# Mutating a minibinder against a bacterial DUF1203 protein

The surface this binder covers, on a bacterial DUF1203 domain-containing protein, is a patch of strands bordered by loops. It mixes prolines, glycines and aromatic rings with several charged side chains. The binder is a helical miniprotein of 71 residues.

Target sequence: MEQENKMLRSKKLKPERNTPMTGYRIVAVSDELSERVRTTLKSPQYGHPAFIEIANGCGPCRSCLRKFEEGKEERVLFTYNPFEGISDLPAPGPIFVHREDCKKYEGETFPEELRDLLLVLDGHKKDGMLTRREQIEDGGVDERIQQMLKDPDIEYIQVRNGQAGCFITRIERTANDN

Starting binder: MTKKEKARKKLRKNIRKYIKEFEIFFKGDKLYTPSSATWYVLSRIFESFNVGLPRKEIVKEAKKIVKEILK

Predicted complex (target, then binder):
């Protein structure tokens, strides 16, 4: 309470209340892409073999944005590039989806199960250039997302594992801003 | 064997495993380079388990083994 009130009386926080703030949405890996990789066992973008494995570690499913139950759930490992439409793409990284069907994450806030990960938020221009990088050490990920999206140079945010560097999900503004 | 010695052995085993995955994905591709392989291996290691070793040691070992295999 008192710490929140001290933070909120900063002049930097007041413009956030008075500025048209767009909501944001989490853009998880689509159900269509997930179904394709489960069905074909090939990377949809590259045609590389996908691998089925028993889950281990903390890497989440990129469709439902939930952690796997270690040692019990199967996941599909495949190569994926989150930079759509750019020539000379960076190296694709491995990502996971559940082997079994799951629902694409559709929540309006940051996925609860991922809040304990060491996270990095990368702000990208439309052409994919990284303009801003923020580490999340201590909660407040929703507030940090909203603050980053006030910067007009940031077209979208990519969320990455801060330890591993793997792509987790994408964040966009909702279209209801003036 | 100490906990750290067990961790190093497991680390090296997994580095070699992940280099084989990388080769399956990228052999014949312009991205088939030691730099890309190192990045792939480290991504897989850090996402797949807690190694129990300092990050600098993990990175050094991955670079060493990648160079050994992809020369």
């Amino acid at each position: 309470m008192e710490q929140e009130n001290k933070m909120l009386r900063s002049k930097k926080l007041k413009p956030e209340r008075n500025t048209p703030m767009t909501g944001y949405r989490i853009v998880a890996v689509s159900d269509e892409l997930s179904e394709r990789v489960r069905t074909t066992l090939k990377s949809p973008q590259y045609g590389h073999p996908a691998f089925i494995e028993i889950a281990n570690g903390c890497g989440p499913c990129r469709s439902c944005l939930r952690k796997f139950e270690e040692g019990k759930e199967e996941r599909v490992l495949f190569t994926y590039n989150p930079f759509e439409g750019i020539s000379d793409l960076p190296a694709p990284g491995p990502i996971f989806v559940h082997r079994e069907d799951c629902k694409k994450y559709e929540g309006e806030t940051f996925p609860e199960e991922l809040r304990d990960l060491l996270l990095v938020l990368d702000g990208h221009k439309k052409d994919g250039m990284l303009t801003r990088r923020e580490q999340i050490e201590d909660g407040g990920v929703d507030e940090r997302i909203q603050q980053m999206l006030k910067d007009p140079d940031i077209e979208y945010i990519q969320v990455r594992n801060g330890q591993a560097g793997c792509f987790i999900t994408r964040i966009e503004r909702t279209a209801n801003d003036n | 064997m100490t906990k750290k010695e067990k961790a190093r052995k497991k680390l090296r085993k997994n580095i070699r495993k992940y280099i084989k995955e990388f080769e399956i994905f990228f052999k014949g591709d312009k991205l088939y380079t030691p730099s890309s392989a190192t990045w792939y291996v480290l991504s897989r290691i850090f996402e797949s388990f807690n190694v129990g070793l300092p990050r600098k040691e993990i990175v050094k070992e991955a670079k060493k083994i990648v160079k050994e295999i992809l020369k």

Every structure and every effect of a mutation described here is a computed prediction, not a measurement. Each mutant is built on the best design so far, initially the starting binder.

## Tyr40Glu

Per the model, Tyr40Glu probably lowers affinity sharply. Tyr40, on the binder's second helix, rests against target Pro94, and the mutant has no reliable predicted placement. Aromatic rings pair well with proline, so a charged carboxylate is likely a poor substitute. Tyr40 stays.

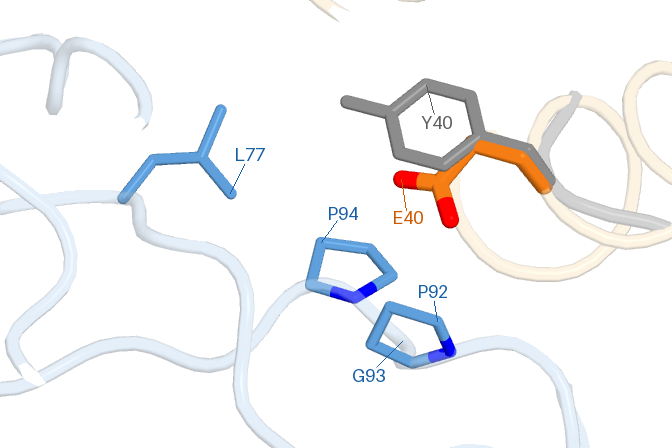
Tyr40Glu, laid onto the earlier pose, with the old side chain gray, the new one orange, and target Leu77, Pro92, Gly93 and Pro94 blue. Here and below, any dashes link polar atoms that lie close in one sampled model; the discussion ignores those that don't recur across predictions.

## Trp39Gly

In this prediction, Trp39Gly renders the binder less sticky. The second-helix tryptophan covers target Pro92 and Gly93, and without it the docking becomes uncertain. Glycine removes that broad surface and may also loosen the helix, so Trp39 is kept.

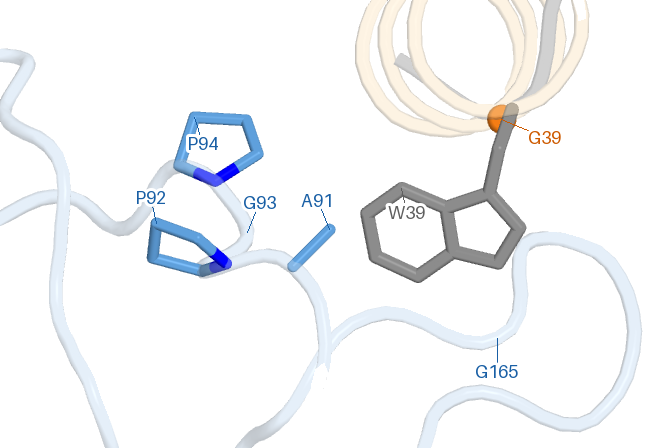
Trp39Gly beside target Ala91, Pro92, Gly93, Pro94 and Gly165.

## Arg44His

Adding Arg44His should make binding much weaker. From the second helix, Arg44 forms a salt bridge with target Glu53 and lies against Leu77 and Pro94, despite the target's positive Arg75 nearby. The model cannot place the mutant confidently. Histidine, shorter and mostly neutral, probably cannot keep that bridge, and it is dropped.

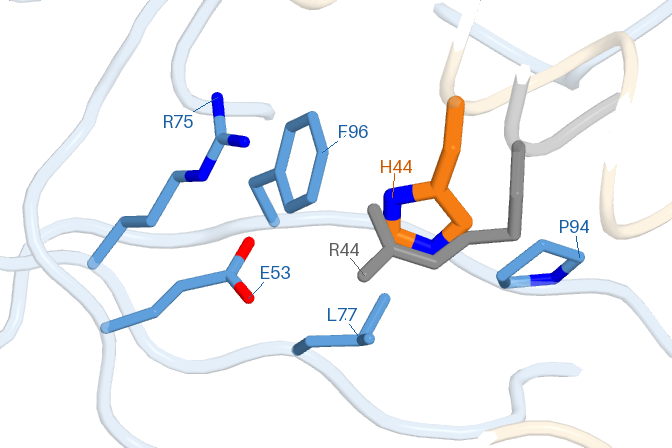
Arg44His among target Glu53, Arg75, Leu77, Pro94 and Phe96.

## Phe25Lys + Tyr40Lys + Ser43Ala

Compared with the best design so far, the binder carrying Phe25Lys + Tyr40Lys + Ser43Ala shows a large predicted loss of affinity. First-helix Phe25 nestles among target His48, Pro49, Phe51 and Thr79, with a backbone hydrogen bond to His48. Tyr40 meets target Pro94, while Ser43 only grazes target Ala164 and Cys166.

No dependable pose emerges. Trading two packed rings for charges is a plausible cause, though the effects cannot be separated. The set is discarded.

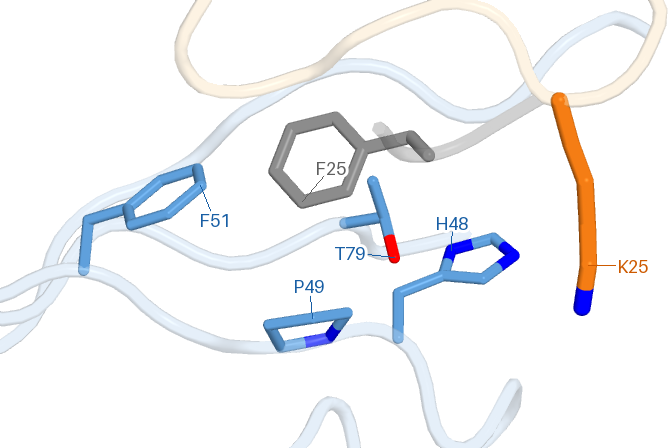
Phe25Lys, laid onto the earlier pose, with target His48, Pro49, Phe51 and Thr79.

## Arg44Lys

The model suggests that Arg44Lys lowers affinity. Lysine retains the charge that pairs with target Glu53, yet its contacts cannot be predicted reliably. Together with the histidine mutant, this suggests that arginine's reach and flat, hydrogen-bonding tip matter as well as its charge. Arg44 remains.

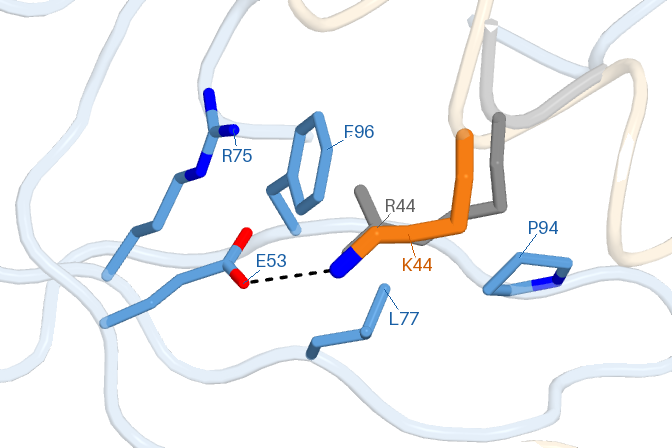
Arg44Lys with target Glu53, Arg75, Leu77, Pro94 and Phe96.

## Glu21Phe

As modelled, Glu21Phe leaves the binder far less sticky. First-helix Glu21 sits near target Glu53, so removing its charge might have relieved repulsion. Instead, the binder's position becomes uncertain. The contacts do not explain this result, and Glu21 stays.

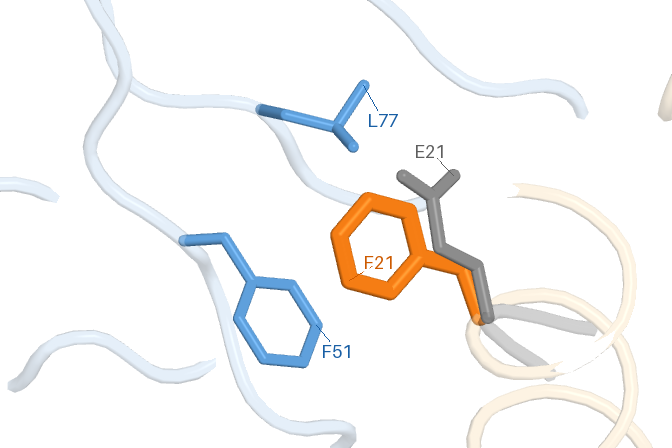
Glu21Phe near target Phe51 and Leu77.

## Glu47His

Introducing Glu47His is expected to weaken binding. Second-helix Glu47 makes a salt bridge with target Arg62 and touches Gly59, Phe96 and Cys166. The mutant yields no trustworthy pose, perhaps because histidine offers that arginine no negative partner. Glu47 is retained.

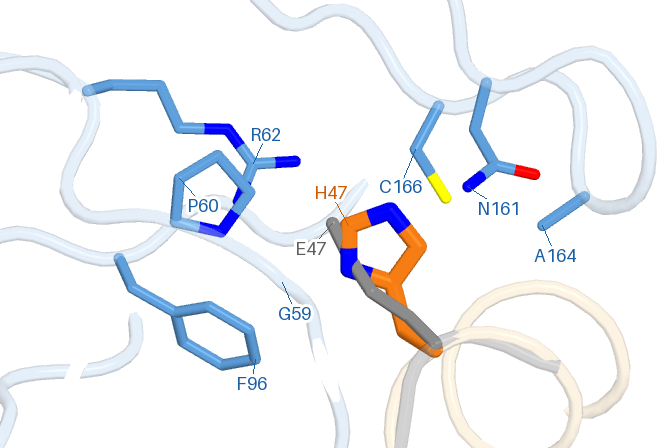
Glu47His with target residues including Gly59, Arg62, Phe96 and Cys166.

## Ile24Leu + Ser43Ala + Phe46Tyr

Against the best design so far, the binder carrying Ile24Leu + Ser43Ala + Phe46Tyr shows a predicted gain in affinity. On the first helix, Ile24 touches target Pro49 and Phe51, whereas Leu24 here touches only Phe51. On the second, Ala43 settles against target Pro94, replacing serine's faint contact with Ala164 and Cys166. Tyr46 keeps phenylalanine's contacts with target Gln163 and Ala164.

Extra nonpolar packing at target Pro94 may help, but this mutant cannot assign credit. All three mutations are carried forward.

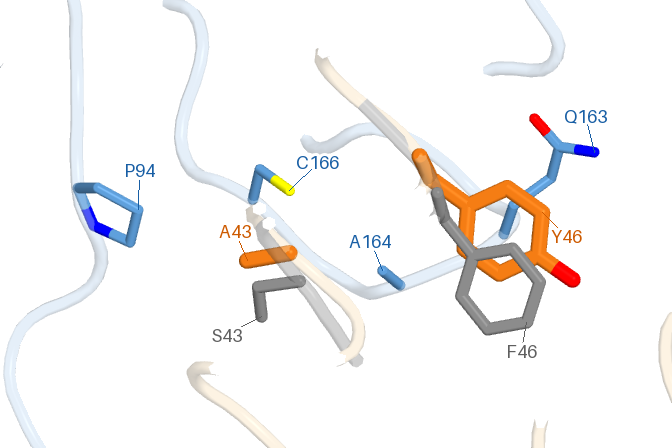
Phe46Tyr and Ser43Ala with target Pro94, Gln163, Ala164 and Cys166.

## Phe26Leu + Ser36Pro + Phe49Ile

Per the model, Phe26Leu + Ser36Pro + Phe49Ile probably cuts affinity severely. First-helix Phe26 presses against target His48, Thr79 and Pro92. Second-helix Ser36 merely brushes target Ala91, as loop residue Phe49 does target Gly57. The mutant's docking is unresolved. Losing the Phe26 ring or straining a helix with proline could each contribute, and none of the three is kept.

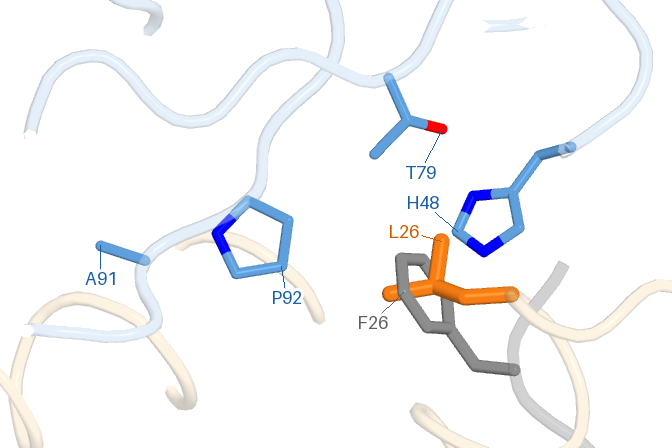
Phe26Leu beside target His48, Thr79, Ala91 and Pro92.

## Leu31Tyr

In the computed complex, Leu31Tyr makes the binder stickier. Leu31, in a binder loop, touches only target Ala91, while tyrosine spans Pro90, Ala91 and Pro92. Its flat ring probably suits this proline-rich stretch. Elsewhere, binder Trp39 gains a hydrogen bond to the backbone of target Ala164, and binder Ser48 gains one to target Arg75. Tyr31 is adopted.

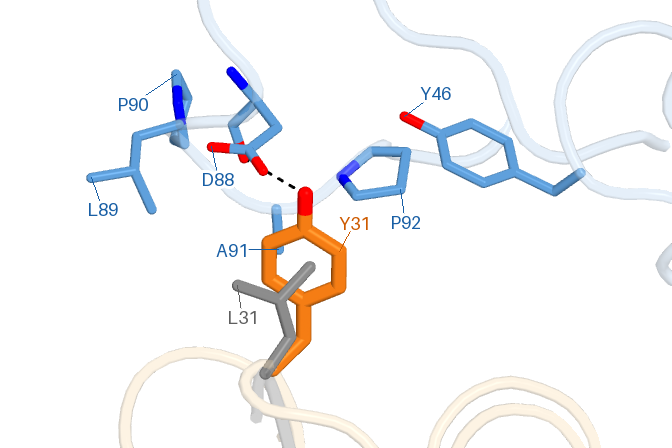
Leu31Tyr with the target's own Tyr46 and its stretch from Asp88 to Pro92.

## Ser36Asp

Adding Ser36Asp is predicted to make binding tighter. Aspartate sits against target Ala91, which serine hardly reaches, and binder Ser48 regains a backbone-to-backbone hydrogen bond with target Gly57. No new salt bridge appears, so the benefit may come from how the second helix is seated. Asp36 is carried forward.

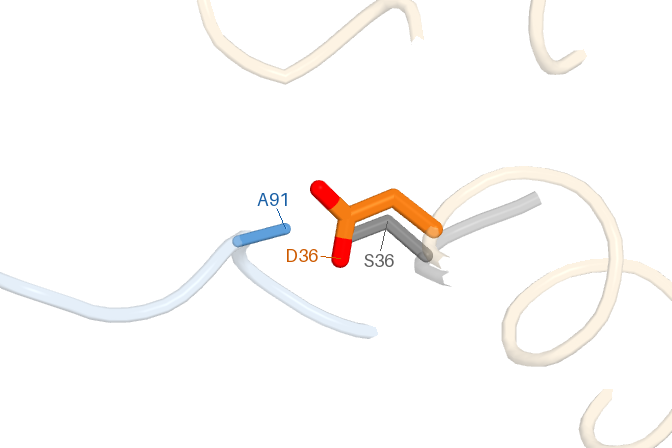
Ser36Asp next to target Ala91.

## Phe26Ile

Relative to the best design so far, the Phe26Ile mutant shows a steep loss of modelled affinity. Phe26 lies against target His48 and Pro92, but isoleucine makes no consistent contact. Binder Leu24 and Phe25 also lose target Pro49, and Tyr31 loses target Ala91.

New contacts, from binder Phe25 to target Leu77 and binder Asp29 to target His48, apparently do not compensate. The ring seems to help position its neighbors, and Phe26 stays.

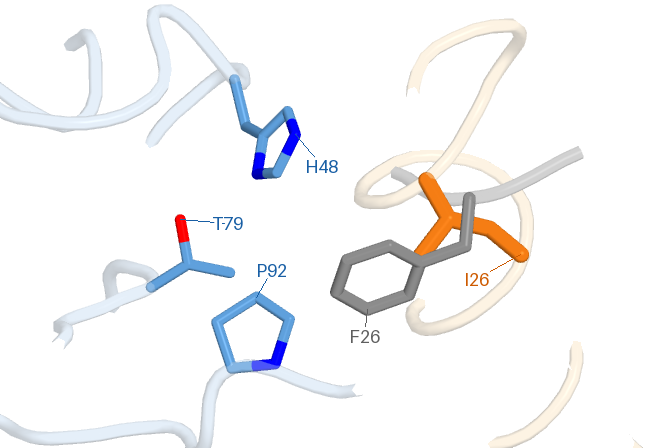
Phe26Ile with target His48, Thr79 and Pro92.

## Tyr31Phe

According to the model, Tyr31Phe probably leaves affinity about the same. In the best design so far, Tyr31 hydrogen-bonds to the backbone of target Leu89 and Pro90. Phenylalanine gives up those bonds but still covers Pro90, Ala91 and Pro92. Binder Leu24 also loses target Pro49, and binder Glu47 loses a hydrogen bond to target Asn161. The ring appears to matter more than the hydroxyl. With no clear gain, Tyr31 remains.

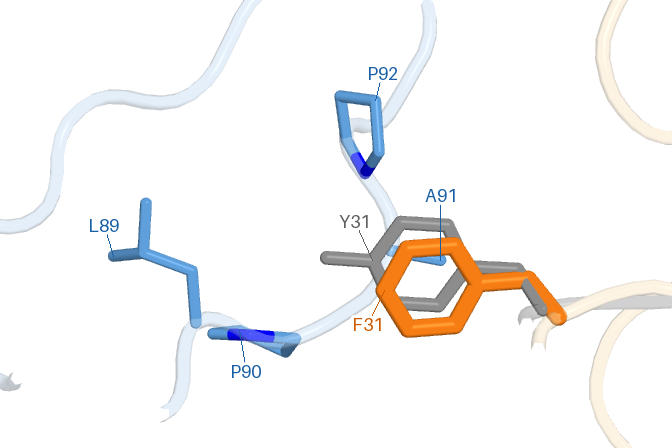
Tyr31Phe along target Leu89, Pro90, Ala91 and Pro92.

## Tyr31Asn

In this prediction, Tyr31Asn renders the binder much less sticky. Asparagine holds no lasting contact with the target loop, and binder Lys30 loses its salt bridge to target Asp88, although binder Tyr32 picks up target Ala91 and Pro92. Alongside the leucine and phenylalanine results, this points to a preference for an aromatic ring here. Tyr31 is kept.

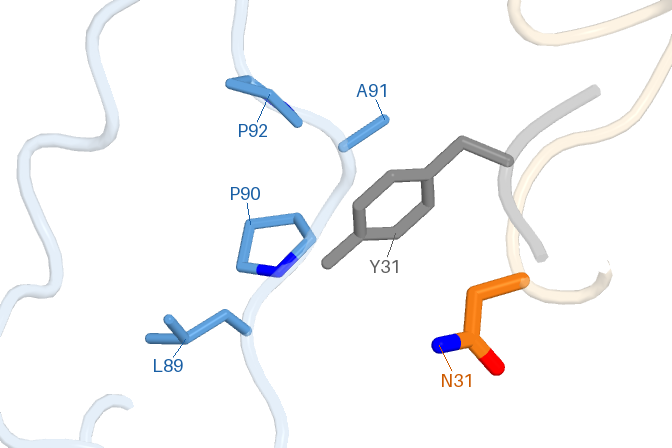
Tyr31Asn along target Leu89, Pro90, Ala91 and Pro92.

## Tyr46Phe

Introducing Tyr46Phe should make little difference to predicted binding. Either ring lies against target Gln163 and Ala164. Since this restores the starting residue, the earlier triple mutant's gain likely comes from Ile24Leu, Ser43Ala or both. Tyr46 stays.

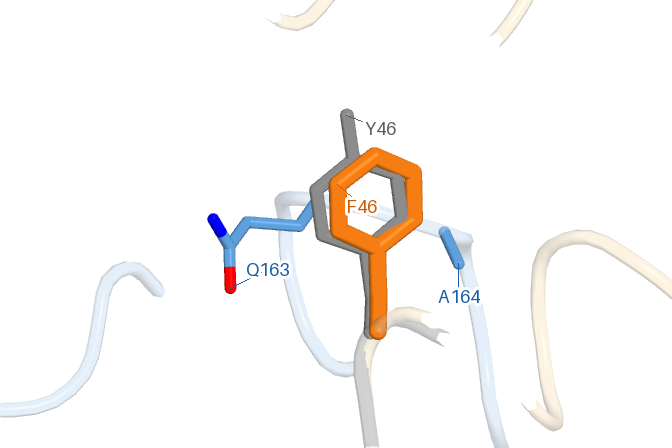
Tyr46Phe beside target Gln163 and Ala164.

## Ile24Leu + Leu31Tyr + Ser36Asp + Ser43Ala + Phe46Tyr

The overall best design carries these five mutations. It has a confidently modelled interface and is predicted to bind far better than the starting binder.

Final binder: MTKKEKARKKLRKNIRKYIKEFELFFKGDKYYTPSDATWYVLARIYESFNVGLPRKEIVKEAKKIVKEILK

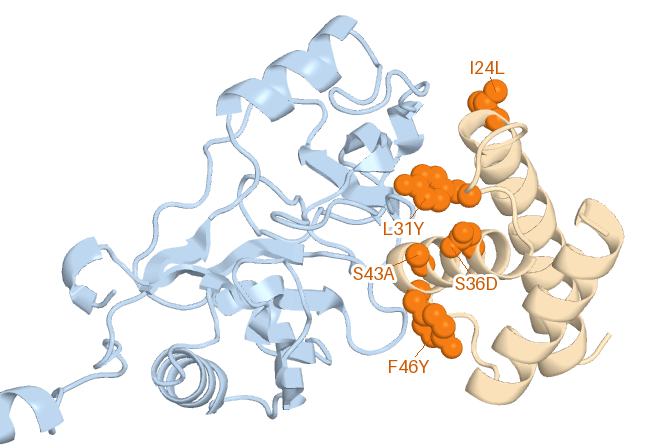
The final complex, with the target pale blue, the binder pale orange, and side chains that differ from the start as orange spheres.

## What this target wants from a binder

The predictions favor aromatic side chains over the target's prolines: binder Phe26 against His48 and Pro92, tyrosine or phenylalanine at binder position 31 along Pro90 to Pro92, and binder Trp39 and Tyr40 around Gly93 and Pro94. Binder Phe25, against target Pro49 and Phe51, fits this pattern, though it is never mutated alone.

They also favor keeping two salt bridges, binder Arg44 to target Glu53 and binder Glu47 to target Arg62. Elsewhere on the binder, aspartate is preferred to serine at 36, Leu24 and Ala43 are supported only together, and position 46 accepts phenylalanine or tyrosine.

The predictions argue against replacing the proline-facing rings with charged, small or aliphatic side chains, and against histidine in either salt bridge. Even lysine falls short at binder position 44, and the apparent repulsion at binder Glu21 is better left alone than replaced with phenylalanine.